The target is the Transposase for insertion sequence element IS21-like C-terminal domain-containing protein from Corynebacterium.

Target sequence: MFGVRPAVRLPRNYYVTVDTNQYSVDPTFIDRLVTVRSTLDEIAVTGPHGEPAAVHPRHWGQHKVITDPAHTQTARAMRRDLATASERFQPDTAVDIADLSIYDHIA

Starting nanobody, numbered sequentially along the chain: QVQLVESGGGLVQAGGSLRLSCAASGFTFSILAIHWYRQAPGKEREWVAAIGSRGPYIHYADSVKGRFTISRDNAKNTVYLQMNSLKPEDTAVYYCNVVSLLPGGDISDYWGQGTQVTVSA

A model of the two together, with the target as the first chain:
Amino acid sequence: MFGVRPAVRLPRNYYVTVDTNQYSVDPTFIDRLVTVRSTLDEIAVTGPHGEPAAVHPRHWGQHKVITDPAHTQTARAMRRDLATASERFQPDTAVDIADLSIYDHIA
Amino acid sequence: QVQLVESGGGLVQAGGSLRLSCAASGFTFSILAIHWYRQAPGKEREWVAAIGSRGPYIHYADSVKGRFTISRDNAKNTVYLQMNSLKPEDTAVYYCNVVSLLPGGDISDYWGQGTQVTVSA
């Protein structure tokens, strides 16, 4: 696959798929529109206004999972912040706290 | 109540400098990233710079690299955009955008009202 795909909403697992391979994306873009650009050498993902969301060397194998450790670290920080926010939240302004473990299964 | 207030815009001659501020208040949820955008009349809003809430993630659009510096004062919940060597092409309304993690696990963003930067030849 080469070129630019129509914008898609980043799934909660924060990966995009190109030719059976999965590439991680900055988890702060979960549920936001992202655009995937593919060349011979590179997979680039941008947010709705051109924000850099991911850059990876292109992989030509099959069924590979390519992860930038920065994205994993961000997902882990999001899980920690969510737990901390629930401890400080007032009942009248509270919303249900979701577990972000589906974004980071390393523990 | 969430509020984002941009300030520091104004009129400056080409080659000059301005420092924009984005002060965030009312966030009881985690701030994940802060972006600066700009929009010139008749053009689409374009991304300028980003700073992550954690770690050393700082990024710039090619058009501003080497001239603009984004920084953060966590004690004040304020992000700055130092703009040096300004050009008339930098004339725009500058917007701050905060990406936040809500207690429900959803990610949302918030926009300020913008601050005008005008660079005269």
């Amino acid at each position: 696959m080469f070129g630019v795909r129509p914008a898609v909403r980043l799934p909660r697992n924060y990966y995009v798929t190109v030719d059976t391979n999965q590439y991680s994306v900055d988890p702060t873009f979960i549920d936001r529109l992202v655009t995937v650009r593919s060349t011979l050498d590179e997979i680039a993902v941008t947010g709705p206004h051109g924000e850099p969301a991911a850059v990876h060397p292109r992989h030509w194998g099959q069924h590979k999972v390519i992860t930038d450790p920065a994205h994993t670290q961000t997902a882990r920080a999001m899980r920690r912040d969510l737990a901390t926010a629930s401890e400080r939240f007032q009942p009248d302004t509270a919303v249900d706290i979701a577990d972000l473990s589906i974004y980071d299964h390393i523990a | 109540q969430v509020q984002l207030v941009e300030s520091g815009g104004g009129l400056v001659q080409a080659g000059g400098s301005l420092r924009l501020s984005c002060a965030a208040s009312g966030f009881t949820f985690s701030i994940l990233a802060i972006h600066w955008y700009r929009q010139a009349p008749g053009k689409e809003r374009e991304w300028v710079a980003a700073i992550g809430s954690r770690g050393p993630y700082i990024h710039y659009a090619d058009s501003v690299k080497g001239r603009f510096t984004i920084s953060r004062d966590n004690a004040k919940n304020t992000v700055y955009l130092q703009m040096n060597s300004l050009k008339p092409e930098d004339t725009a309304v500058y917007y701050c955008n905060v990406v936040s993690l809500l207690p429900g696990g959803d990610i949302s963003d918030y926009w300020g009202q913008g601050t005008q930067v005008t660079v005269s030849a």

Every structure and outcome here is a computed prediction, and none rests on a binding measurement.

## Step 1: V99L/G105S/D109Q

With V99L/G105S/D109Q, all in CDR3, the nanobody is predicted to bind far worse than the starting design. Val99 and Gly105 only graze the target, but Asp109 forms a salt bridge with target Arg32, which neutral glutamine cannot reproduce. Losing that pairing is a plausible cause, although the variant has no reliable pose and the swaps cannot be judged separately.

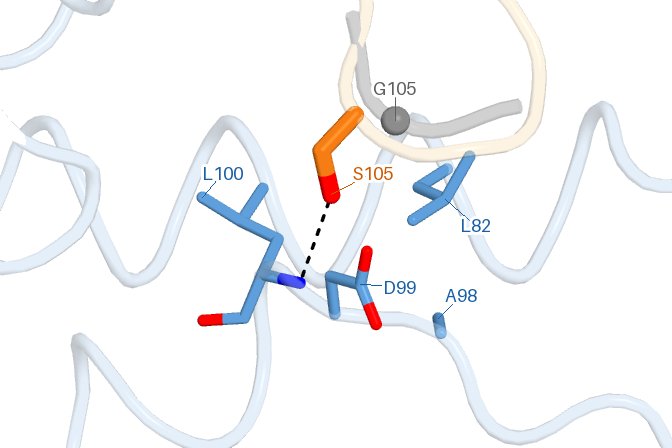
G105S is shown with target Leu82, Ala98, Asp99 and Leu100, with the old side chain in gray, the new one in orange and target residues in blue. Throughout, dashed lines are the polar contacts of just the one model drawn; a bond that most other predictions lack is treated as absent in the text.

## Step 2: L32F/P103F/G104E

The combination L32F/P103F/G104E is predicted to bind far worse. Leu32 in CDR1 rests against target Thr28 and Met78, while Pro103 and Gly104 in CDR3 brush target Leu82. Phenylalanine may crowd the first site, and replacing a proline and a glycine may reshape the loop. Without a dependable pose, both remain conjectures.

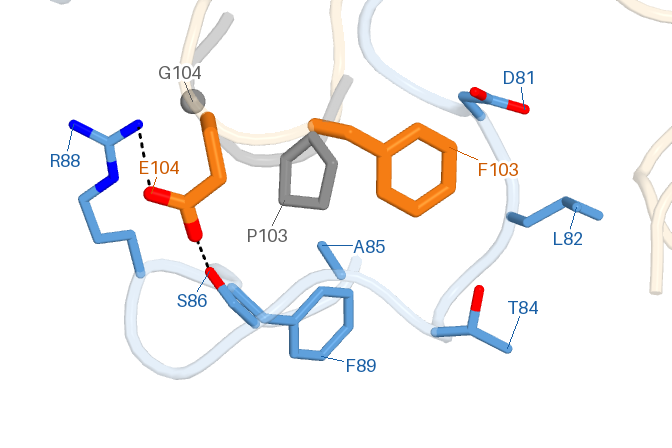
P103F and G104E are shown with target Asp81, Leu82, Ala85, Arg88 and Phe89.

## Step 3: V99L/G105Y/I107Y

Binding is predicted to be far worse after V99L/G105Y/I107Y. Of these CDR3 residues, Ile107 is the most engaged, lying against target Thr28, Ile30 and Met78. Every swap adds bulk, which a snug interface may not accept, but the placement is too uncertain to single one out.

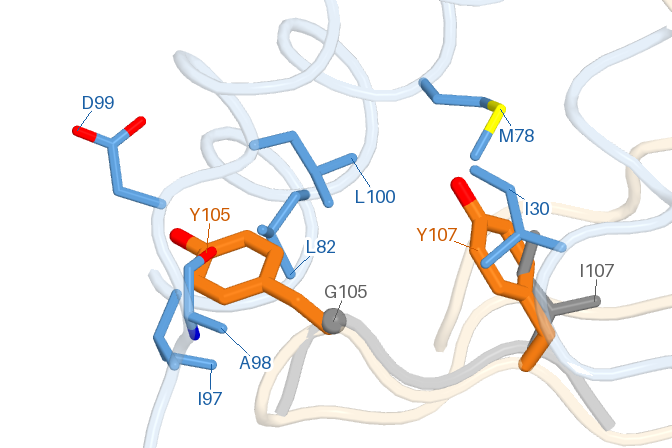
I107Y and G105Y, overlaid on the earlier design's pose, appear with target Ile30, Met78, Leu82 and Leu100.

## Step 4: Y57D

The single swap Y57D in CDR2 is predicted to bind worse. Tyr57 has no consistent contact with the target and the variant cannot be placed reliably, so the contacts do not explain the loss.

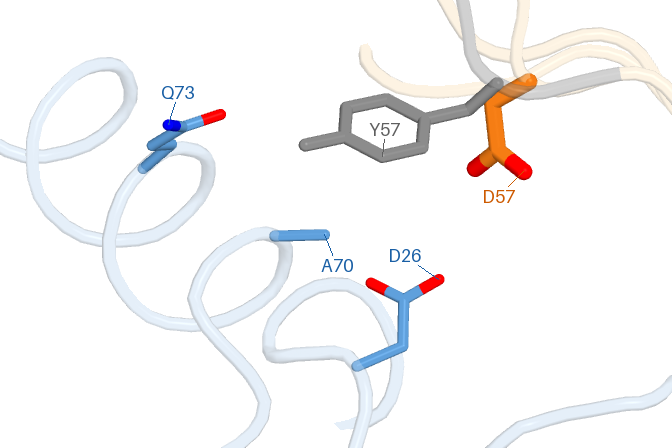
Y57D is shown with target Asp26, Ala70 and Gln73.

## Step 5: G104H/G105D/I107M

G104H/G105D/I107M gives a design predicted to bind worse, with no settled pose. The glycines hardly meet the target, but may permit backbone angles that CDR3 needs. Methionine keeps position 107 hydrophobic while giving up the branched shape that fits against target Thr28, Ile30 and Met78. Either effect could contribute.

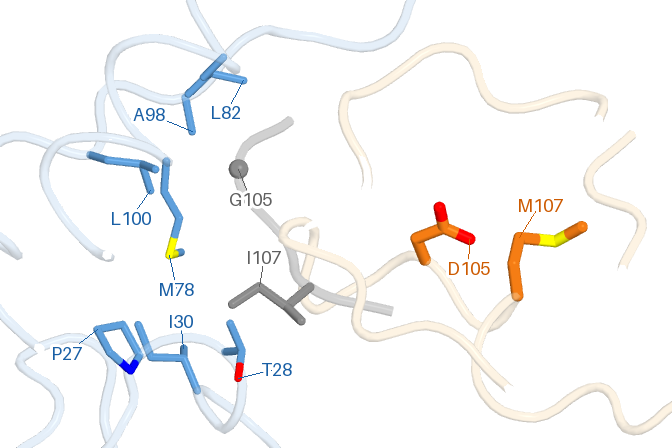
I107M and G105D, overlaid on the earlier design's pose, appear with target Thr28, Ile30, Met78 and Leu82.

## Step 6: F29W

Carrying F29W in CDR1, the nanobody is predicted to bind worse. Its Phe29 makes no lasting target contact in the starting design, and the variant's placement is uncertain. The larger ring may disturb the loop, but the contacts offer no explanation.

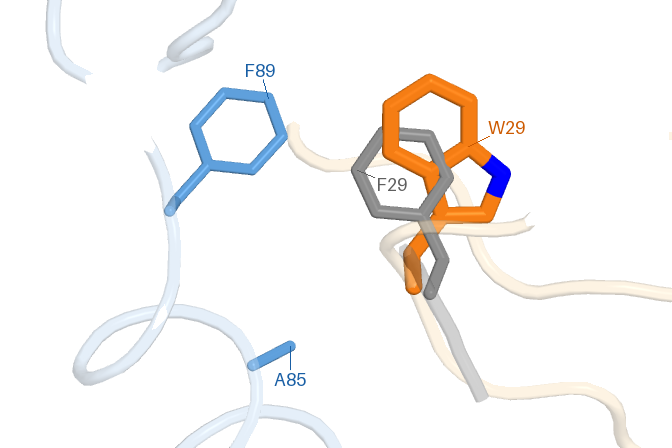
F29W, overlaid on the earlier design's pose, appears with target Ala85 and Phe89.

## Step 7: V99T/G105S/D109G

The V99T/G105S/D109G variant is predicted to bind worse and lacks a trustworthy pose. As in step 1, position 109 loses the charge that pairs with target Arg32. This suggests that the salt bridge matters, although both variants also carry G105S and a swap at position 99.

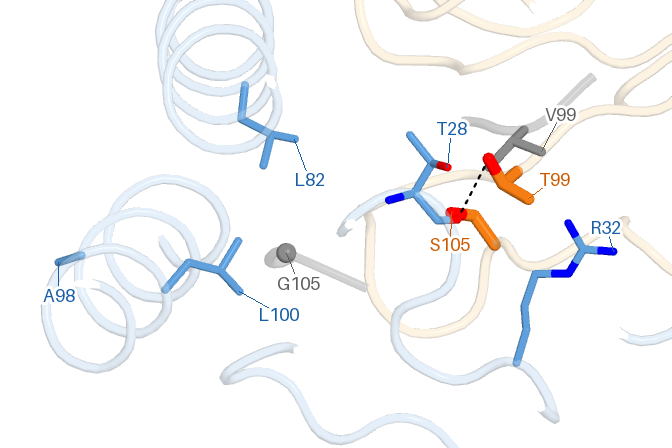
V99T and G105S are shown with target Thr28, Arg32, Leu82 and Leu100.

## Step 8: L101W

On its own, L101W is predicted to bind far worse. Leu101 in CDR3 sits against Met78 and Leu82, a hydrophobic patch on a target helix. Tryptophan is also hydrophobic, yet no convincing pose emerges, so its large, rigid ring probably does not fit where leucine does.

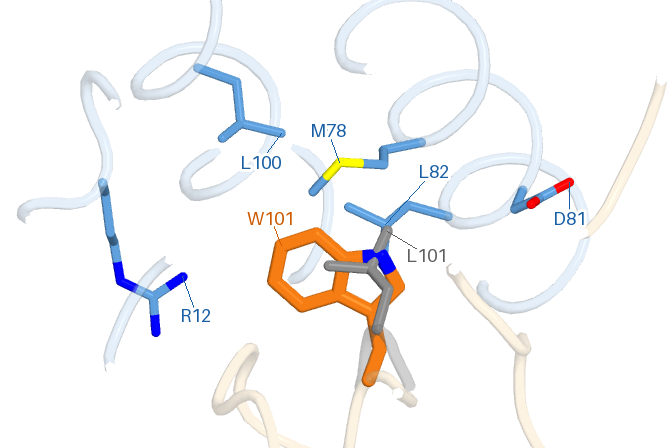
L101W is shown with target Arg12, Met78, Asp81 and Leu82.

## Step 9: D106Q

The CDR3 swap D106Q is predicted to bind better and becomes the running best. Asp106 forms a salt bridge with target Arg12, but also lies near the like charge of target Asp31. Gln106 holds no regular target contact, and neighboring Ile107 loses touch with target Ile30. Relief from repulsion may outweigh these losses: a salt bridge can be worth little when it brings two acids together.

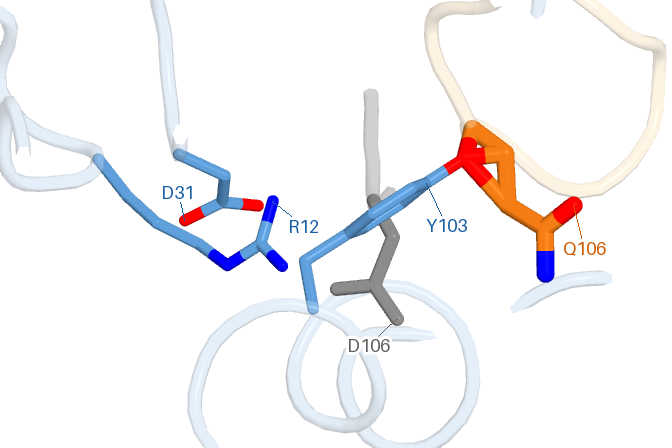
D106Q is shown with target Arg12, Asp31 and Tyr103.

## Step 10: V99M/G104P/I107D

Adding V99M/G104P/I107D to the running best yields a design predicted to bind far worse. Aspartate puts a charge where Ile107 meets target Thr28 and Met78, proline restricts a flexible point in CDR3, and methionine lengthens a residue next to target Arg32. No reliable pose is available to separate these liabilities.

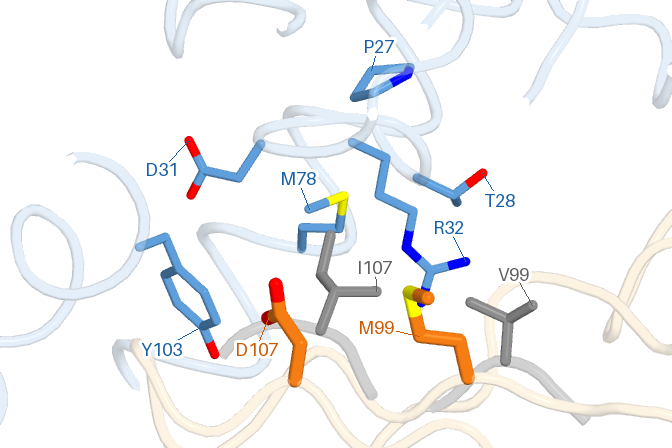
I107D and V99M, overlaid on the earlier design's pose, appear with target Thr28, Asp31, Arg32 and Met78.

## Step 11: G55I

With G55I in CDR2, the design is predicted to bind better, and the swap joins D106Q in the running best. Gly55 has no stable contact, whereas isoleucine reaches Gln73 and Thr74 on a target helix. The pose shifts, and binder Tyr57 gives up a contact it has by now made with target Ala70. The gain probably comes from covering helix surface that glycine leaves bare.

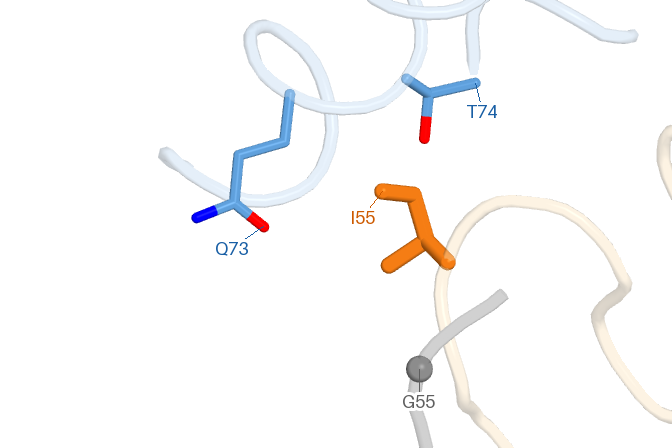
G55I is shown with target Gln73 and Thr74, with the old binder overlaid on the new pose.

## Step 12: D109E

D109E is predicted to bind better and is carried forward. Glutamate keeps the salt bridge to target Arg32, and its longer side chain also lies against that arginine and hydrogen bonds to target His49. These additions appear to outweigh a closer approach to the like charge of target Glu51 and, as the pose shifts, the loss of contact between binder His59 and target Pro52.

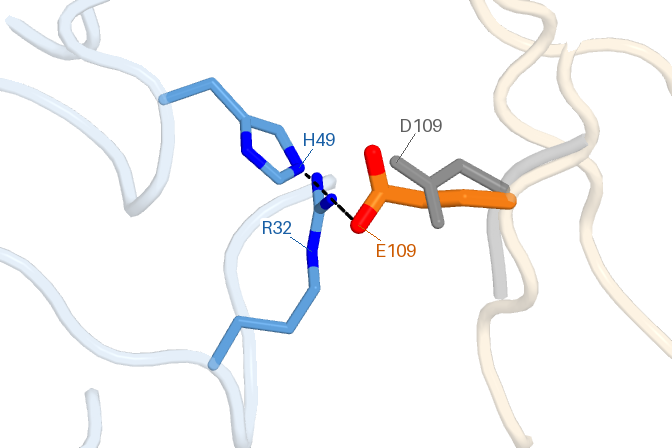
D109E is shown with target Arg32 and His49, with the old binder overlaid on the new pose.

## Step 13: I107E

Introducing I107E leaves the nanobody predicted to bind far worse, with no dependable pose. Here the swap at position 107 stands alone. Ile107 covers target Thr28 and Met78, and a carboxylate in its place would probably lose hydrophobic packing and pay a price for shedding water.

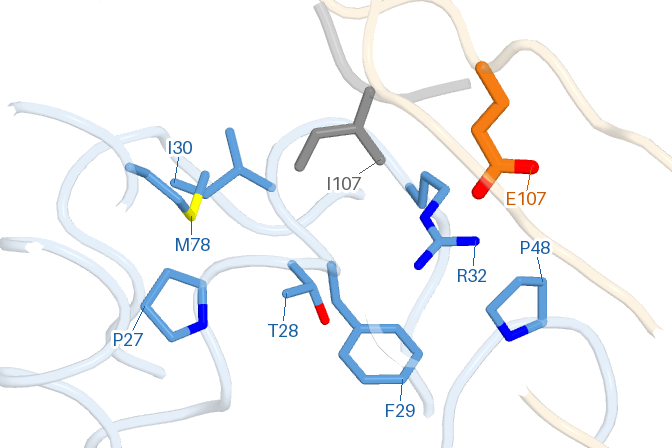
I107E, overlaid on the earlier design's pose, appears with target Pro27, Thr28, Ile30, Arg32 and Met78.

## Step 14: G52L/R54K/P103R

Together, G52L/R54K/P103R are predicted to bind better, and all enter the running best. In CDR2, Lys54 keeps the arginine's contact with target Ala77 and its salt bridge to Asp81, but no longer sits near the like charge of target Arg80. Leu52 lightly touches target Asp26 and Thr74, while Arg103 in CDR3 grazes target Leu82 as proline does.

The pose also shifts: binder Ile55 trades target Thr74 for Ala70, His59 regains target Pro52, and Val99 settles against target Arg32. Reduced repulsion and adjusted packing are both plausible reasons, and no single swap can take the credit.

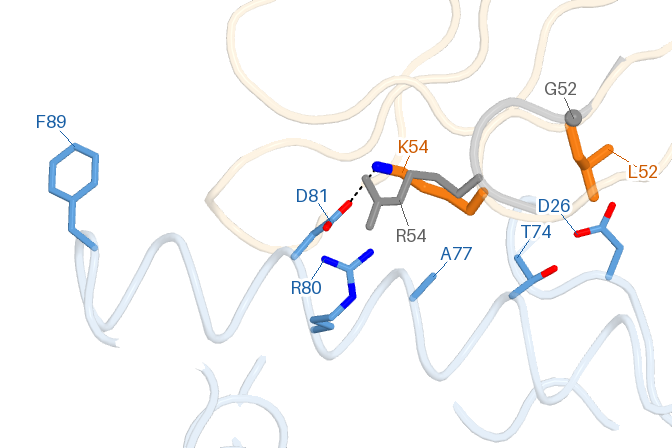
R54K and G52L are shown with target Asp26, Thr74, Ala77, Arg80 and Asp81.

## Step 15: L32Y

The L32Y variant is predicted to bind far worse and cannot be placed with confidence. Binder Leu32 shares target Thr28 and Met78 with Ile107. An aromatic ring probably suits that space poorly, a reading consistent with the phenylalanine variant in step 2.

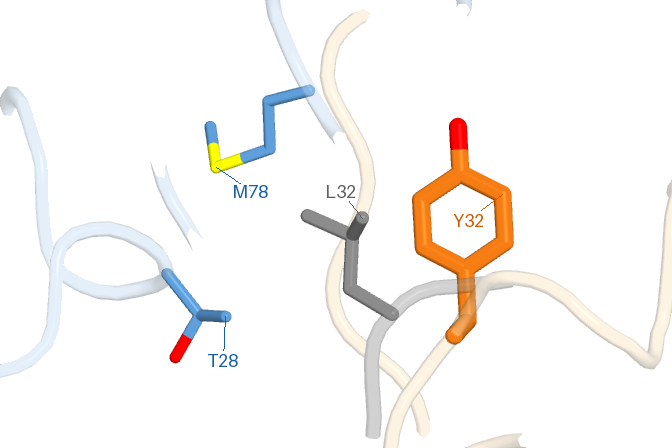
L32Y, overlaid on the earlier design's pose, appears with target Thr28 and Met78.

## Step 16: L32E

With L32E, binding is predicted to be far worse. In a shifted pose, Glu32 still touches target Met78, but leaves Thr28 and presses against the like charge of Asp81. Binder Glu109 also comes back near target Glu51. Taken with the aromatic variants, this suggests that position 32 needs both leucine's shape and its nonpolar character.

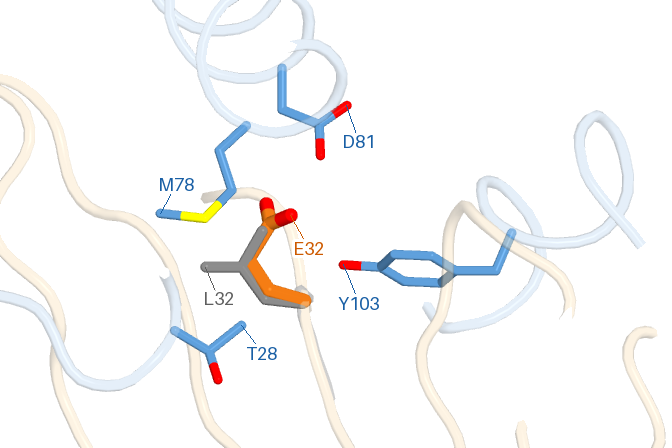
L32E is shown with target Thr28, Met78 and Asp81, with the old binder overlaid on the new pose.

## Step 17: I107S

I107S produces a design predicted to bind worse. Serine hydrogen bonds to the backbone of target Thr28, but gives up isoleucine's packing on Thr28 and Met78, and the shifted pose brings binder Glu109 near target Glu51. The hydrogen bond apparently cannot repay the lost hydrophobic contact, though the penalty is milder than with glutamate.

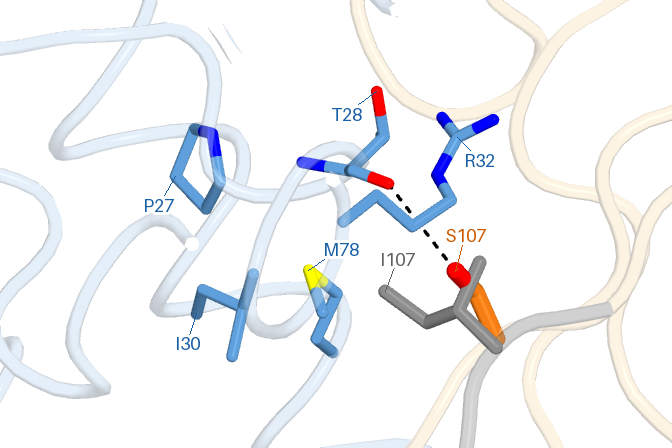
I107S is shown with target Pro27, Thr28, Ile30, Arg32 and Met78.

## Step 18: V99F

After V99F, the nanobody is predicted to bind far worse, and no reliable pose is found. Val99 now rests on target Arg32, the partner of binder Glu109, and a phenyl ring may crowd this arrangement. Leucine, methionine and threonine also appear only in poorer variants, always alongside other swaps, so valine's compact, nonpolar shape may be what fits.

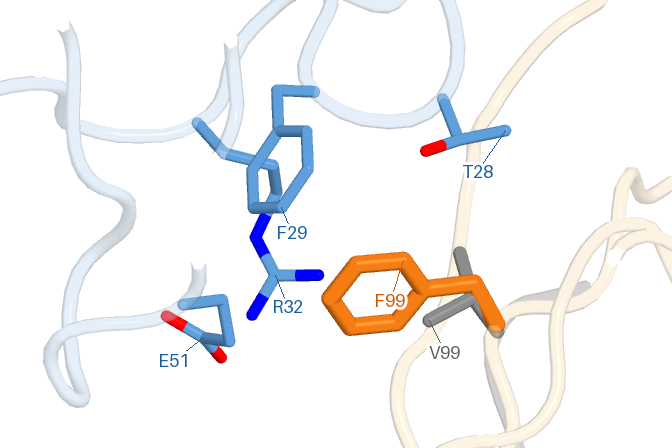
V99F is shown with target Thr28, Phe29, Arg32 and Glu51.

## What the target wants from a binder

The best design overall comes from step 14 and carries G52L/R54K/G55I/P103R/D106Q/D109E. It is predicted to bind far better than the starting nanobody, with a confidently modelled interface.

Final sequence: QVQLVESGGGLVQAGGSLRLSCAASGFTFSILAIHWYRQAPGKEREWVAAILSKIPYIHYADSVKGRFTISRDNAKNTVYLQMNSLKPEDTAVYYCNVVSLLRGGQISEYWGQGTQVTVSA

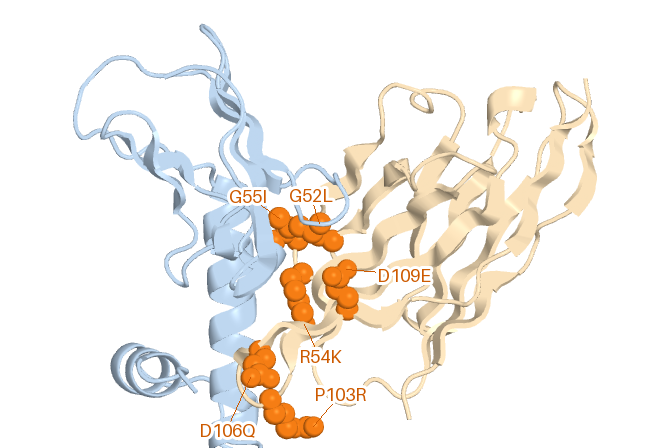
The whole final complex is shown with the target in pale blue, the binder in pale orange and the side chains that differ from the start as orange spheres.

The predictions favor medium-sized aliphatic side chains around target Met78. Binder Leu32 and Ile107 cover it together with Thr28, and Leu101 covers it together with Leu82. Along the helical surface, binder Ile55 reaches target Ala70 and Gln73, and binder Phe29 now lies against target Asp81, Leu82 and Ala85.

Around this patch, they favor charges that meet a partner while staying clear of like charges. Binder Lys54 pairs with target Asp81, which also hydrogen bonds to binder Ser30. Glu109 pairs with target Arg32 and reaches His49, with compact Val99 also resting on the arginine. At position 106, near target Asp31, neutral glutamine is preferred to aspartate.

Binder His35, Tyr37, Trp47, His59 and Trp111 cover the target loop bearing His49, Glu51 and Pro52. None is varied here, so their preferences remain untested.

The predictions disfavor aromatic rings at binder positions 32, 99 and 101, acids at 32, 57 and 107, serine at 107 and tryptophan at 29. They reward added reach at positions 55 and 109, while favoring the original side chains in the hydrophobic center.